# A nanobody against an anti-sigma factor antagonist

An arginine projects from a helix of the anti-sigma factor antagonist from Pseudonocardiaceae, with serines and hydrophobic side chains toward one end and acidic residues toward the other. What does such a surface ask of a nanobody?

Target sequence: MELVITADRSDDAVIVRAKGEVDLGTVAQLTSALDAACDEASPPLAVVADLGGVTFLASSGLSALVRAHERCEDAGTPLRVIVGNRAVLRGFEVTGLDKLLDIREGE

Starting nanobody: QVQLVESGGGLVQPGGSLRLSCAASGFKVRLSDMTWVRQAPGKGPEWIADISALGVIYRDDSTKGRFTISRDNAKNTLYLQMTSLKPEDTALYYCTAQPIYLRLDGSDPEYRGPGTQVTVSS

Predicted complex (target, then binder):
């Protein structure tokens, strides 16, 4: 399954939107986009990782989000993660990452 | 440029107290599993305590009531508060760290500081 990444910007955030599956074969695209978003965001902008279109998120994808969180924290920008389904949310919960990251369900 | 630097060791009399610090750079203590280990001359390393990224603490039974692990995430620093010190506590004390993203990557490298010497003697 492919992964499609798009970037967007709002008044309040730099937004990285992902659609498809995040695994060892695709995660580099997500990492590159999050790094670019963290570099582009300056306070008061947030970085939003919109995973609303993500149907599968492997542990490598979880790692990429933790690394992005650390990078954004160093830059003084908040990272917010949006999930689009229960299975992906469950991945954050079973690893405890829902307690360490700002995870929100999409609307 | 990961670095761990321990401090707070020294010579202390039996019954005394010390607070050891482990200052981290190049990664976040808040997002890492952190451990205190000691090694006495001529002995293998002895695990003392750890604190996970989620703040869950595990301790060795032999020092449980006397040693307390803690952290200050804002200062990016790990601590070991030692009380009721005994001569058998004499050792090199060092911290180790494993950022959780390394565990999620399936990688297993663990960072280690050079340690701080604690000597408990009359």
């Amino acid at each position: 399954m492919e992964l499609v990444i798009t970037a967007d910007r709002s008044d309040d955030a730099v937004i990285v939107r992902a659609k498809g599956e995040v695994d060892l074969g695709t995660v580099a695209q997500l990492t590159s986009a999050l790094d670019a978003a963290c570099d582009e965001a300056s306070p008061p902008l947030a970085v939003v990782a919109d995973l609303g279109g993500v149907t599968f998120l492997a542990s490598s994808g979880l790692s990429a989000l933790v690394r992005a969180h650390e990078r954004c924290e160093d830059a003084g920008t908040p990272l917010r993660v949006i999930v689009g389904n229960r299975a992906v949310l469950r991945g954050f919960e079973v690893t405890g990452l829902d307690k360490l990251l700002d995870i929100r369900e999409g609307e | 440029q990961v670095q761990l630097v321990e401090s707070g060791g020294g010579l202390v009399q039996p019954g005394g107290s010390l607070r050891l610090s482990c200052a981290a750079s190049g990664f976040k203590v808040r997002l890492s599993d952190m451990t205190w280990v000691r090694q006495a001359p001529g002995k293998g390393p002895e695990w003392i305590a750890d604190i996970s990224a989620l703040g869950v603490i595990y301790r060795d039974d032999s020092t449980k009531g006397r040693f307390t692990i803690s952290r200050d995430n804002a200062k990016n620093t790990l601590y070991l508060q030692m009380t009721s010190l005994k001569p058998e506590d004499t050792a090199l004390y060092y911290c180790t760290a494993q950022p959780i993203y390394l565990r999620l990557d399936g990688s297993d490298p663990e960072y280690r500081g050079p340690g701080t010497q604690v000597t408990v003697s009359s």

Every structure and every change in binding here comes from prediction, not measurement. Residues are numbered sequentially along each chain, without an antibody scheme. Each mutant is made from and compared with the template, the best design so far.

## L102->D

L102, in the binder's CDR3, only grazes that arginine, R67. Would aspartate do more?

The mutant ranks higher and becomes the template. D102 forms a salt bridge with R67, and binder Y101 now also rests against target E70. Pairing opposite charges probably explains the gain.

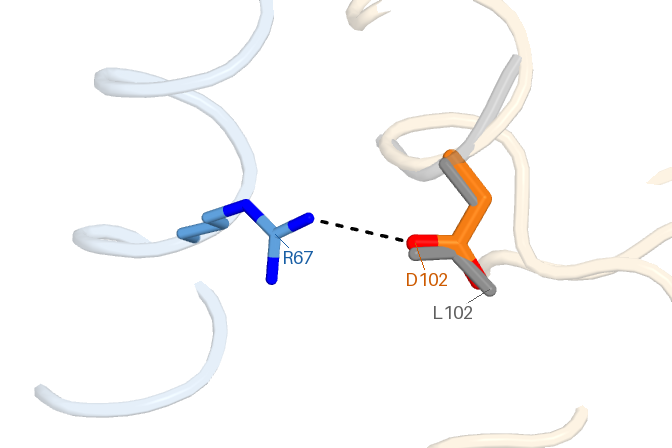
L102->D beside target R67, with the old side chain gray, the new one orange and target residues blue. Only one of the repeated predictions is pictured each time, with dashes for its possible hydrogen bonds; a bond that most other predictions lack is treated as absent in the text.

## L104->H + D105->N

In CDR3, L104 lies against target L62 and S63 and makes a backbone hydrogen bond to S59, while D105 bonds to target S63 and pairs with R67. Can histidine and asparagine stand in?

The predicted effect is strongly negative, and no reliable binding pose emerges. Lost hydrophobic packing, lost charge or both could be responsible.

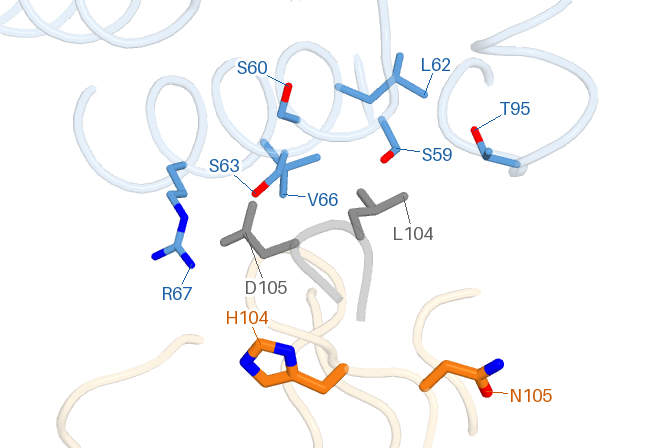
L104->H + D105->N laid onto the template's pose, with target S59, S60, L62, S63, V66, R67 and T95.

## D105->Y

What if only D105, the partner of target S63 and R67, changes, this time to tyrosine?

This mutant ranks far lower and cannot be placed with confidence. A bulky, neutral ring cannot keep the salt bridge, which is a likely cause.

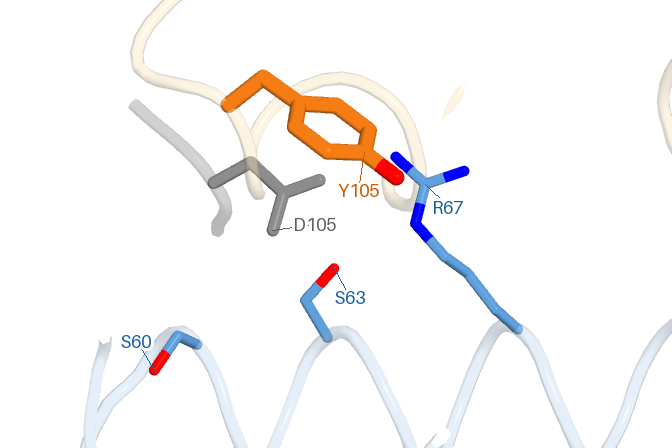
D105->Y laid onto the template's pose, with target S60, S63 and R67.

## L54->Y

L54 in CDR2 sits against target G96 and L100. Does an aromatic ring suit this spot?

It is predicted to be very damaging, and the binding pose is uncertain. Glycine lets a neighbour come close to the target's backbone, where tyrosine may not fit.

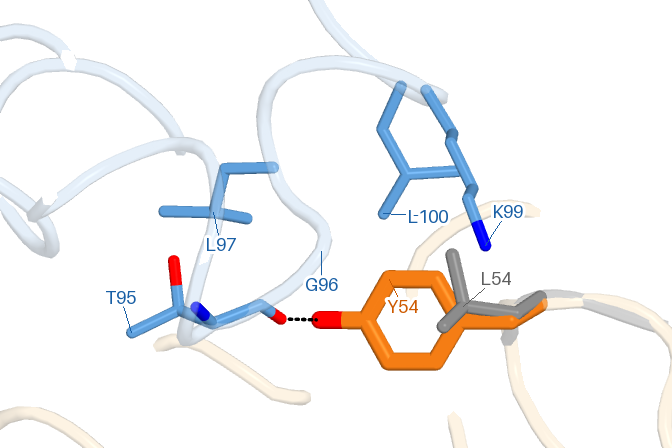
L54->Y with target T95, G96, L97, K99 and L100.

## L104->Y

How does tyrosine fare in place of L104, beside target S59, L62 and S63?

The mutant is a much poorer predicted binder, with no dependable pose. The site may prefer leucine's compact, aliphatic shape to a long ring with a polar tip.

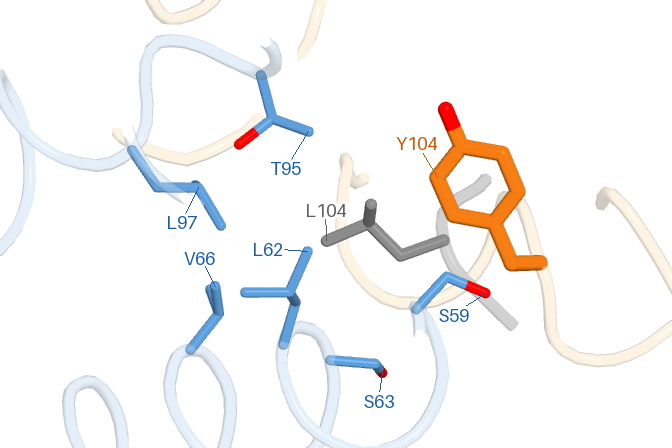
L104->Y laid onto the template's pose, with target S59, L62, S63, V66, T95 and L97.

## L54->N

Asparagine is close to leucine in size. Can it take over L54's contacts with target G96 and L100?

It ranks far lower, and its contacts cannot be assigned. A strongly polar amide is probably a poor partner for target L100, so size alone seems insufficient.

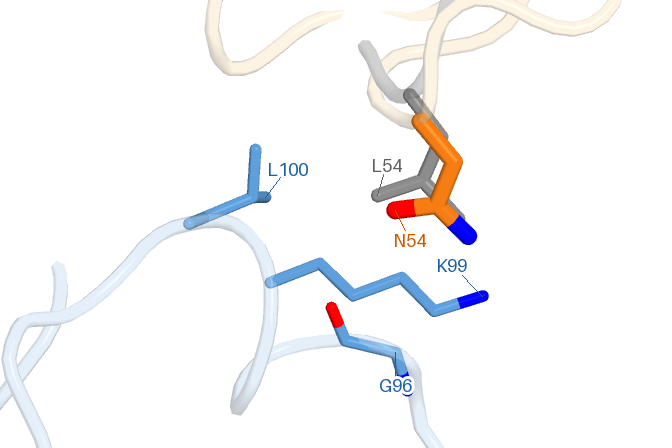
L54->N with target G96, K99 and L100.

## K28->T

K28 in CDR1 forms a salt bridge with target D74, lies along E70 and makes a backbone hydrogen bond to it. What happens with threonine?

The predicted effect is sharply negative, leaving the pose unresolved. Short and neutral, threonine presumably cannot replace lysine's reach to D74.

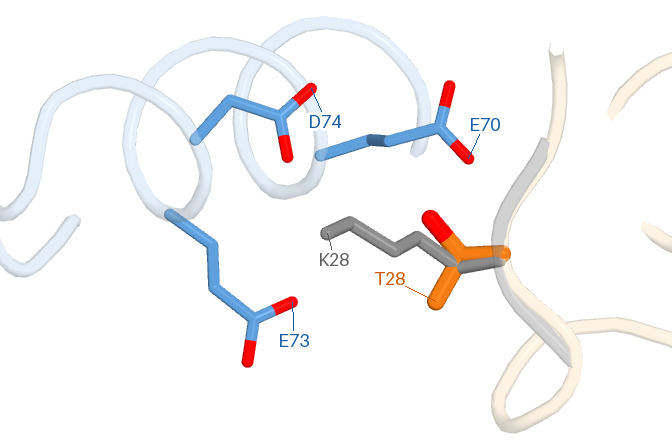
K28->T laid onto the template's pose, with target E70, E73 and D74.

## L104->H

With binder D105 left in place, can histidine replace L104 against target L62 and S63?

The mutant ranks far lower, without a trustworthy pose. This mutation alone is therefore enough for a large predicted loss, perhaps because a polar ring matches leucine's packing poorly.

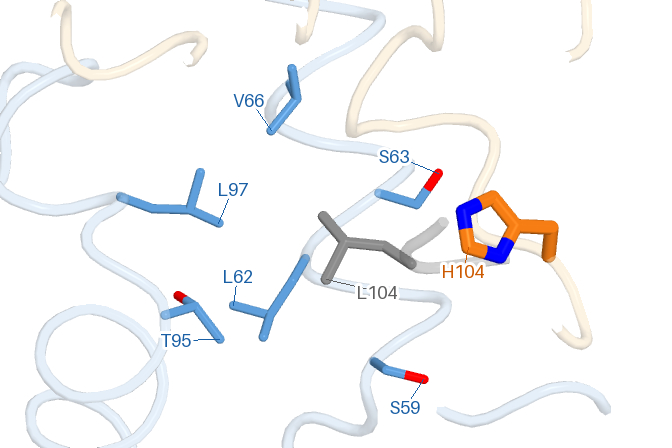
L104->H laid onto the template's pose, with target S59, L62, S63, V66, T95 and L97.

## Y101->S

Y101 in CDR3 spans target S63, V66, R67 and E70, with a hydrogen bond to E70 and a backbone one to S63. Is a hydroxyl without the ring enough?

Serine gives a poorer predicted binder whose placement is uncertain. It is probably too short to cover this stretch of helix.

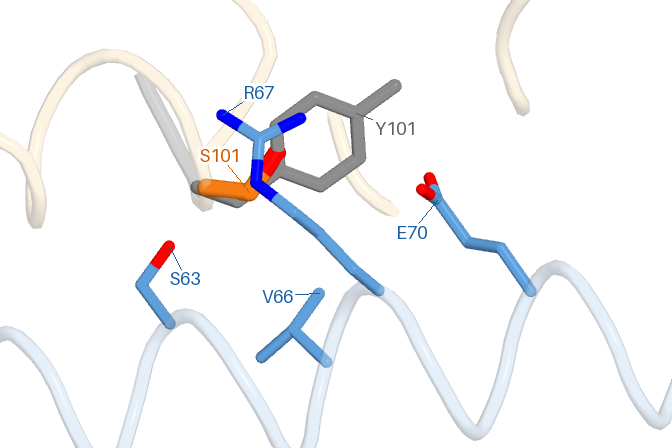
Y101->S with target S63, V66, R67 and E70.

## L54->T

What does threonine do where L54 meets target G96 and L100?

It is predicted to be tolerated, ranking about level, and the template keeps leucine. T54 touches L100 but not G96, and binder I100 loses contact with target V66. Threonine's methyl group may supply compact, nonpolar packing that asparagine and tyrosine do not.

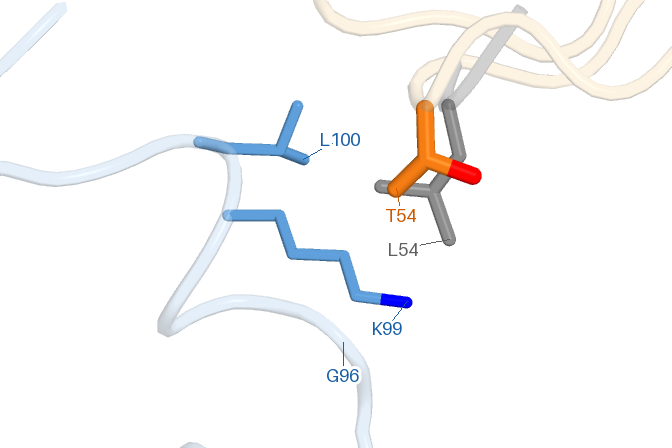
L54->T with target G96, K99 and L100.

## Y101->D

Y101 touches target R67 as well as S63, V66 and E70. Would another aspartate near the arginine help?

The mutation is predicted to be highly damaging, and no clear pose is found. It removes the ring's packing and may also repel E70.

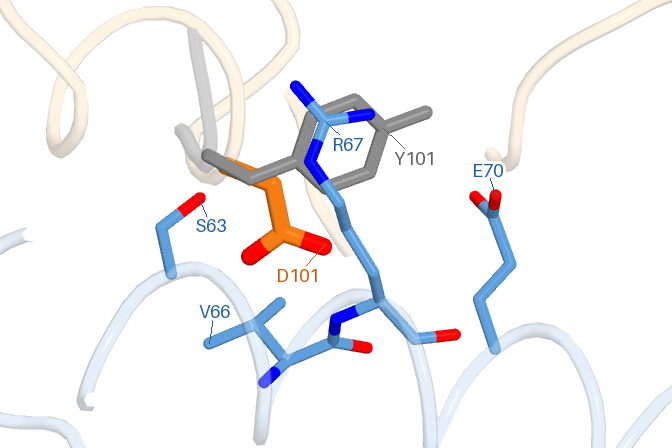
Y101->D laid onto the template's pose, with target S63, V66, R67 and E70.

## L31->K

L31 in CDR1 nestles among target V66, H69, E70 and L100. Can lysine make use of that glutamate?

The mutant ranks far lower and has no convincing pose. The cost of burying a charge beside V66 and L100 likely outweighs any attraction to E70.

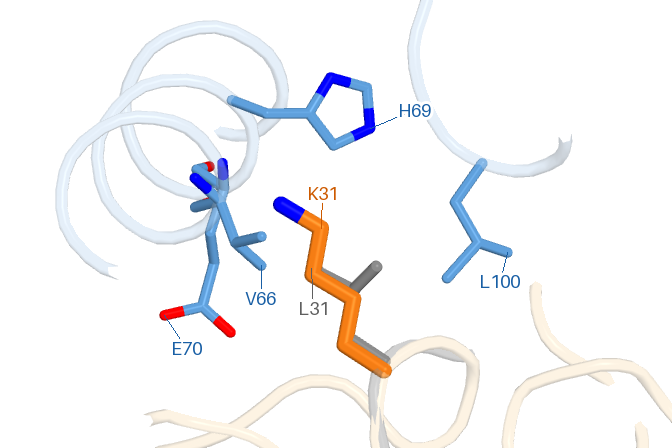
L31->K laid onto the template's pose, with target V66, H69, E70 and L100.

## V56->D + Y58->D

Neither V56 nor Y58, both in CDR2, keeps a lasting contact with the target. Does making them acidic matter?

The pair is predicted to be advantageous, and both mutations enter the template. Neither aspartate touches the target consistently, so contacts do not explain the gain, and neither can be credited alone.

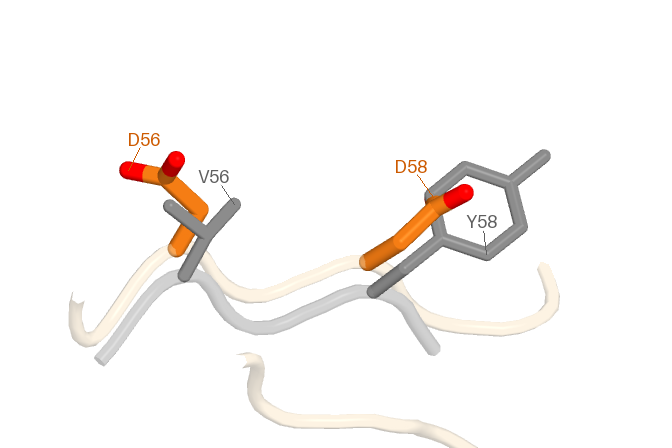
V56->D + Y58->D, with no target residue near enough to draw.

## Y101->W

Could tryptophan's larger ring take Y101's place across target S63, V66, R67 and E70?

The result is a far poorer predicted binder with no settled pose. Together with serine and aspartate, this suggests that the position needs tyrosine's particular shape, and perhaps its hydrogen bond to E70.

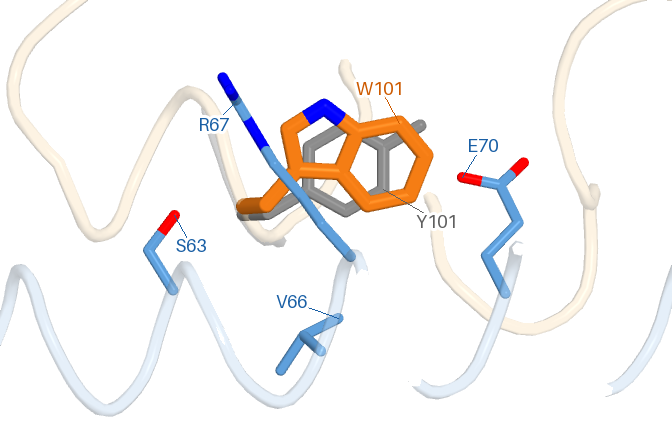
Y101->W with target S63, V66, R67 and E70.

## K28->E

What follows from reversing the charge of K28, next to target E70 and D74?

The mutant ranks far lower. Its position on the target is uncertain, but repulsion from the acidic patch is a plausible reason.

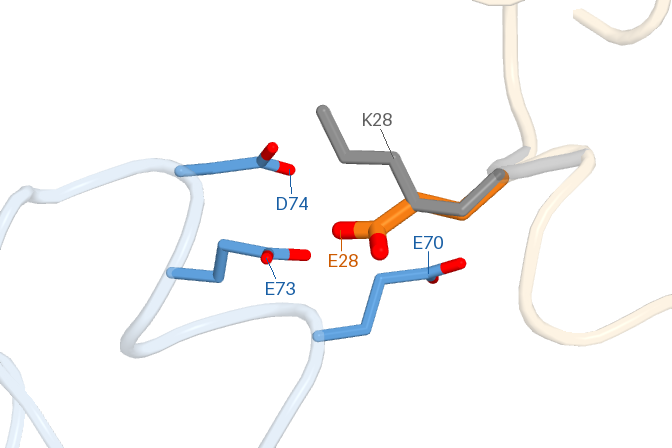
K28->E laid onto the template's pose, with target E70, E73 and D74.

## L31->I

Isoleucine is an isomer of leucine. Can it fill L31's place among target V66, H69, E70 and L100?

The predicted effect is strongly negative. I31 retains only the E70 contact. Elsewhere, binder K28 gains a salt bridge with target E73, and binder L54 loses a contact that this template makes with target K99. Branching nearer the backbone probably spoils the fit, so hydrophobicity alone appears insufficient.

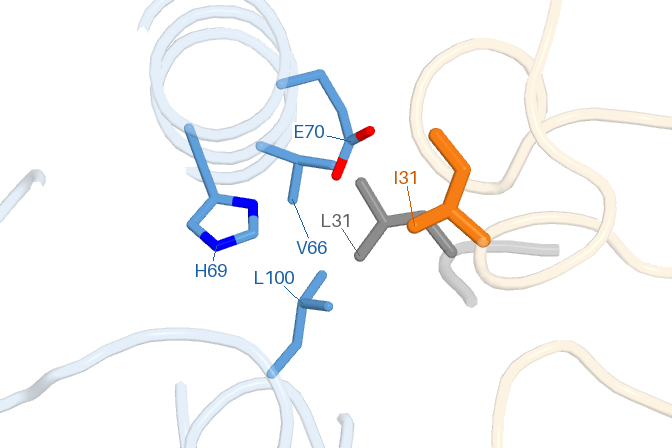
L31->I with target V66, H69, E70 and L100.

## A53->V

A53 in CDR2 just brushes target L100. Would valine make more of that contact?

It is predicted to be severely damaging, with no reliable pose. There may be no room for the extra methyl groups, either at the interface or within the loop.

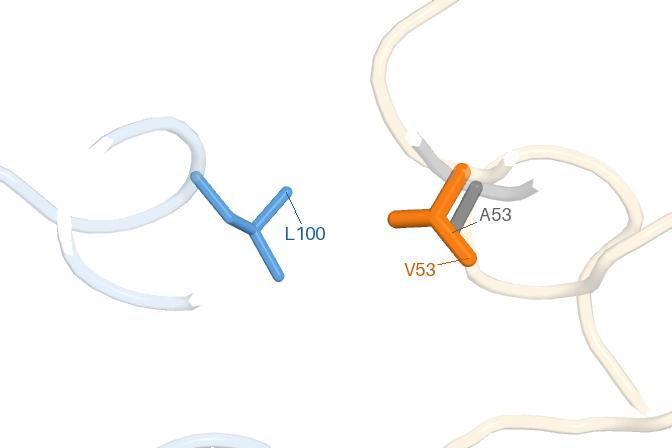
A53->V with target L100.

## K28->R + L104->Y

K28 engages target E70 and D74, while L104 meets target S59, L62 and S63. How do arginine and tyrosine fare together?

The mutant ranks far lower, and its pose is in doubt. L104->Y was already very damaging in an earlier template, so arginine's own effect remains unknown.

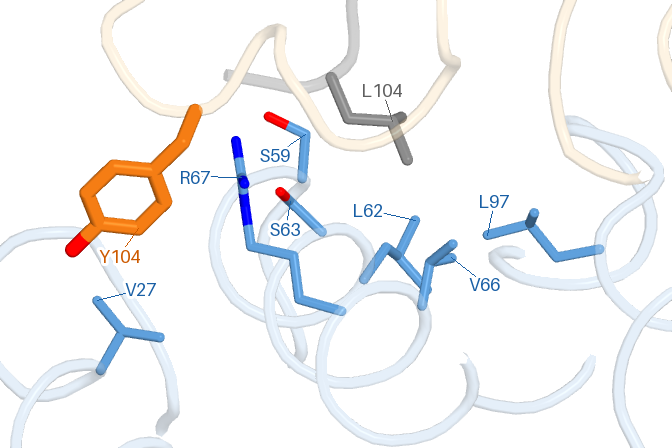
L104->Y from this mutant laid onto the template's pose, with target V27, S59, L62, S63, V66, R67 and L97.

## P109->K

P109 in CDR3 has no persistent contact with the target. Does lysine there change anything?

The predicted effect is positive, and the mutation is kept. K109 also makes no lasting target contact, and binder L54 loses touch with target K99. The contacts leave the gain unexplained, though removing proline might let the loop settle differently.

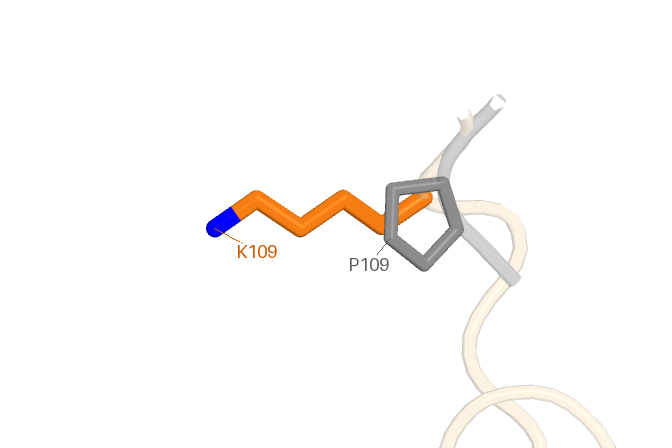
P109->K, with no target residue near enough to draw.

## L102->D + V56->D + Y58->D + P109->K

The best design overall carries these mutations and is a far better predicted binder than the start. Its interface is modelled with moderate confidence.

Final nanobody: QVQLVESGGGLVQPGGSLRLSCAASGFKVRLSDMTWVRQAPGKGPEWIADISALGDIDRDDSTKGRFTISRDNAKNTLYLQMTSLKPEDTALYYCTAQPIYDRLDGSDKEYRGPGTQVTVSS

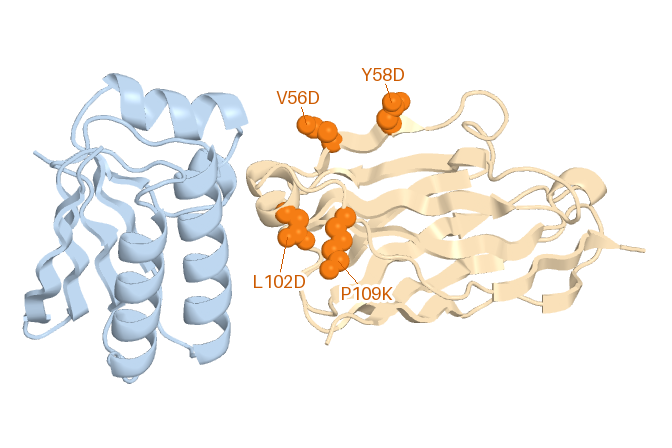
The final complex, with the target pale blue, the binder pale orange and side chains that differ from the start as orange spheres.

What, then, does this target want? The predictions favor matched charges along its helix: binder D102 and D105 around target R67, and binder K28 and R30 facing target D74 and E73, although R30 is never varied. For packing, they favor tyrosine at binder position 101 and leucines at 31 and 104, with the unvaried I100 against target V66. Beside target L100, they favor alanine at binder position 53 and leucine or threonine at 54. Away from the contacts, the binder's D56 and D58 pair and K109 are preferred for unclear reasons.

The predictions argue against removing the charge at binder position 28 or 105, placing rings at 54 or 104, putting an amide at 54 or a charge at 31, and enlarging 53. They also disfavor shrinking Y101, and even seemingly conservative swaps such as L31->I and Y101->W.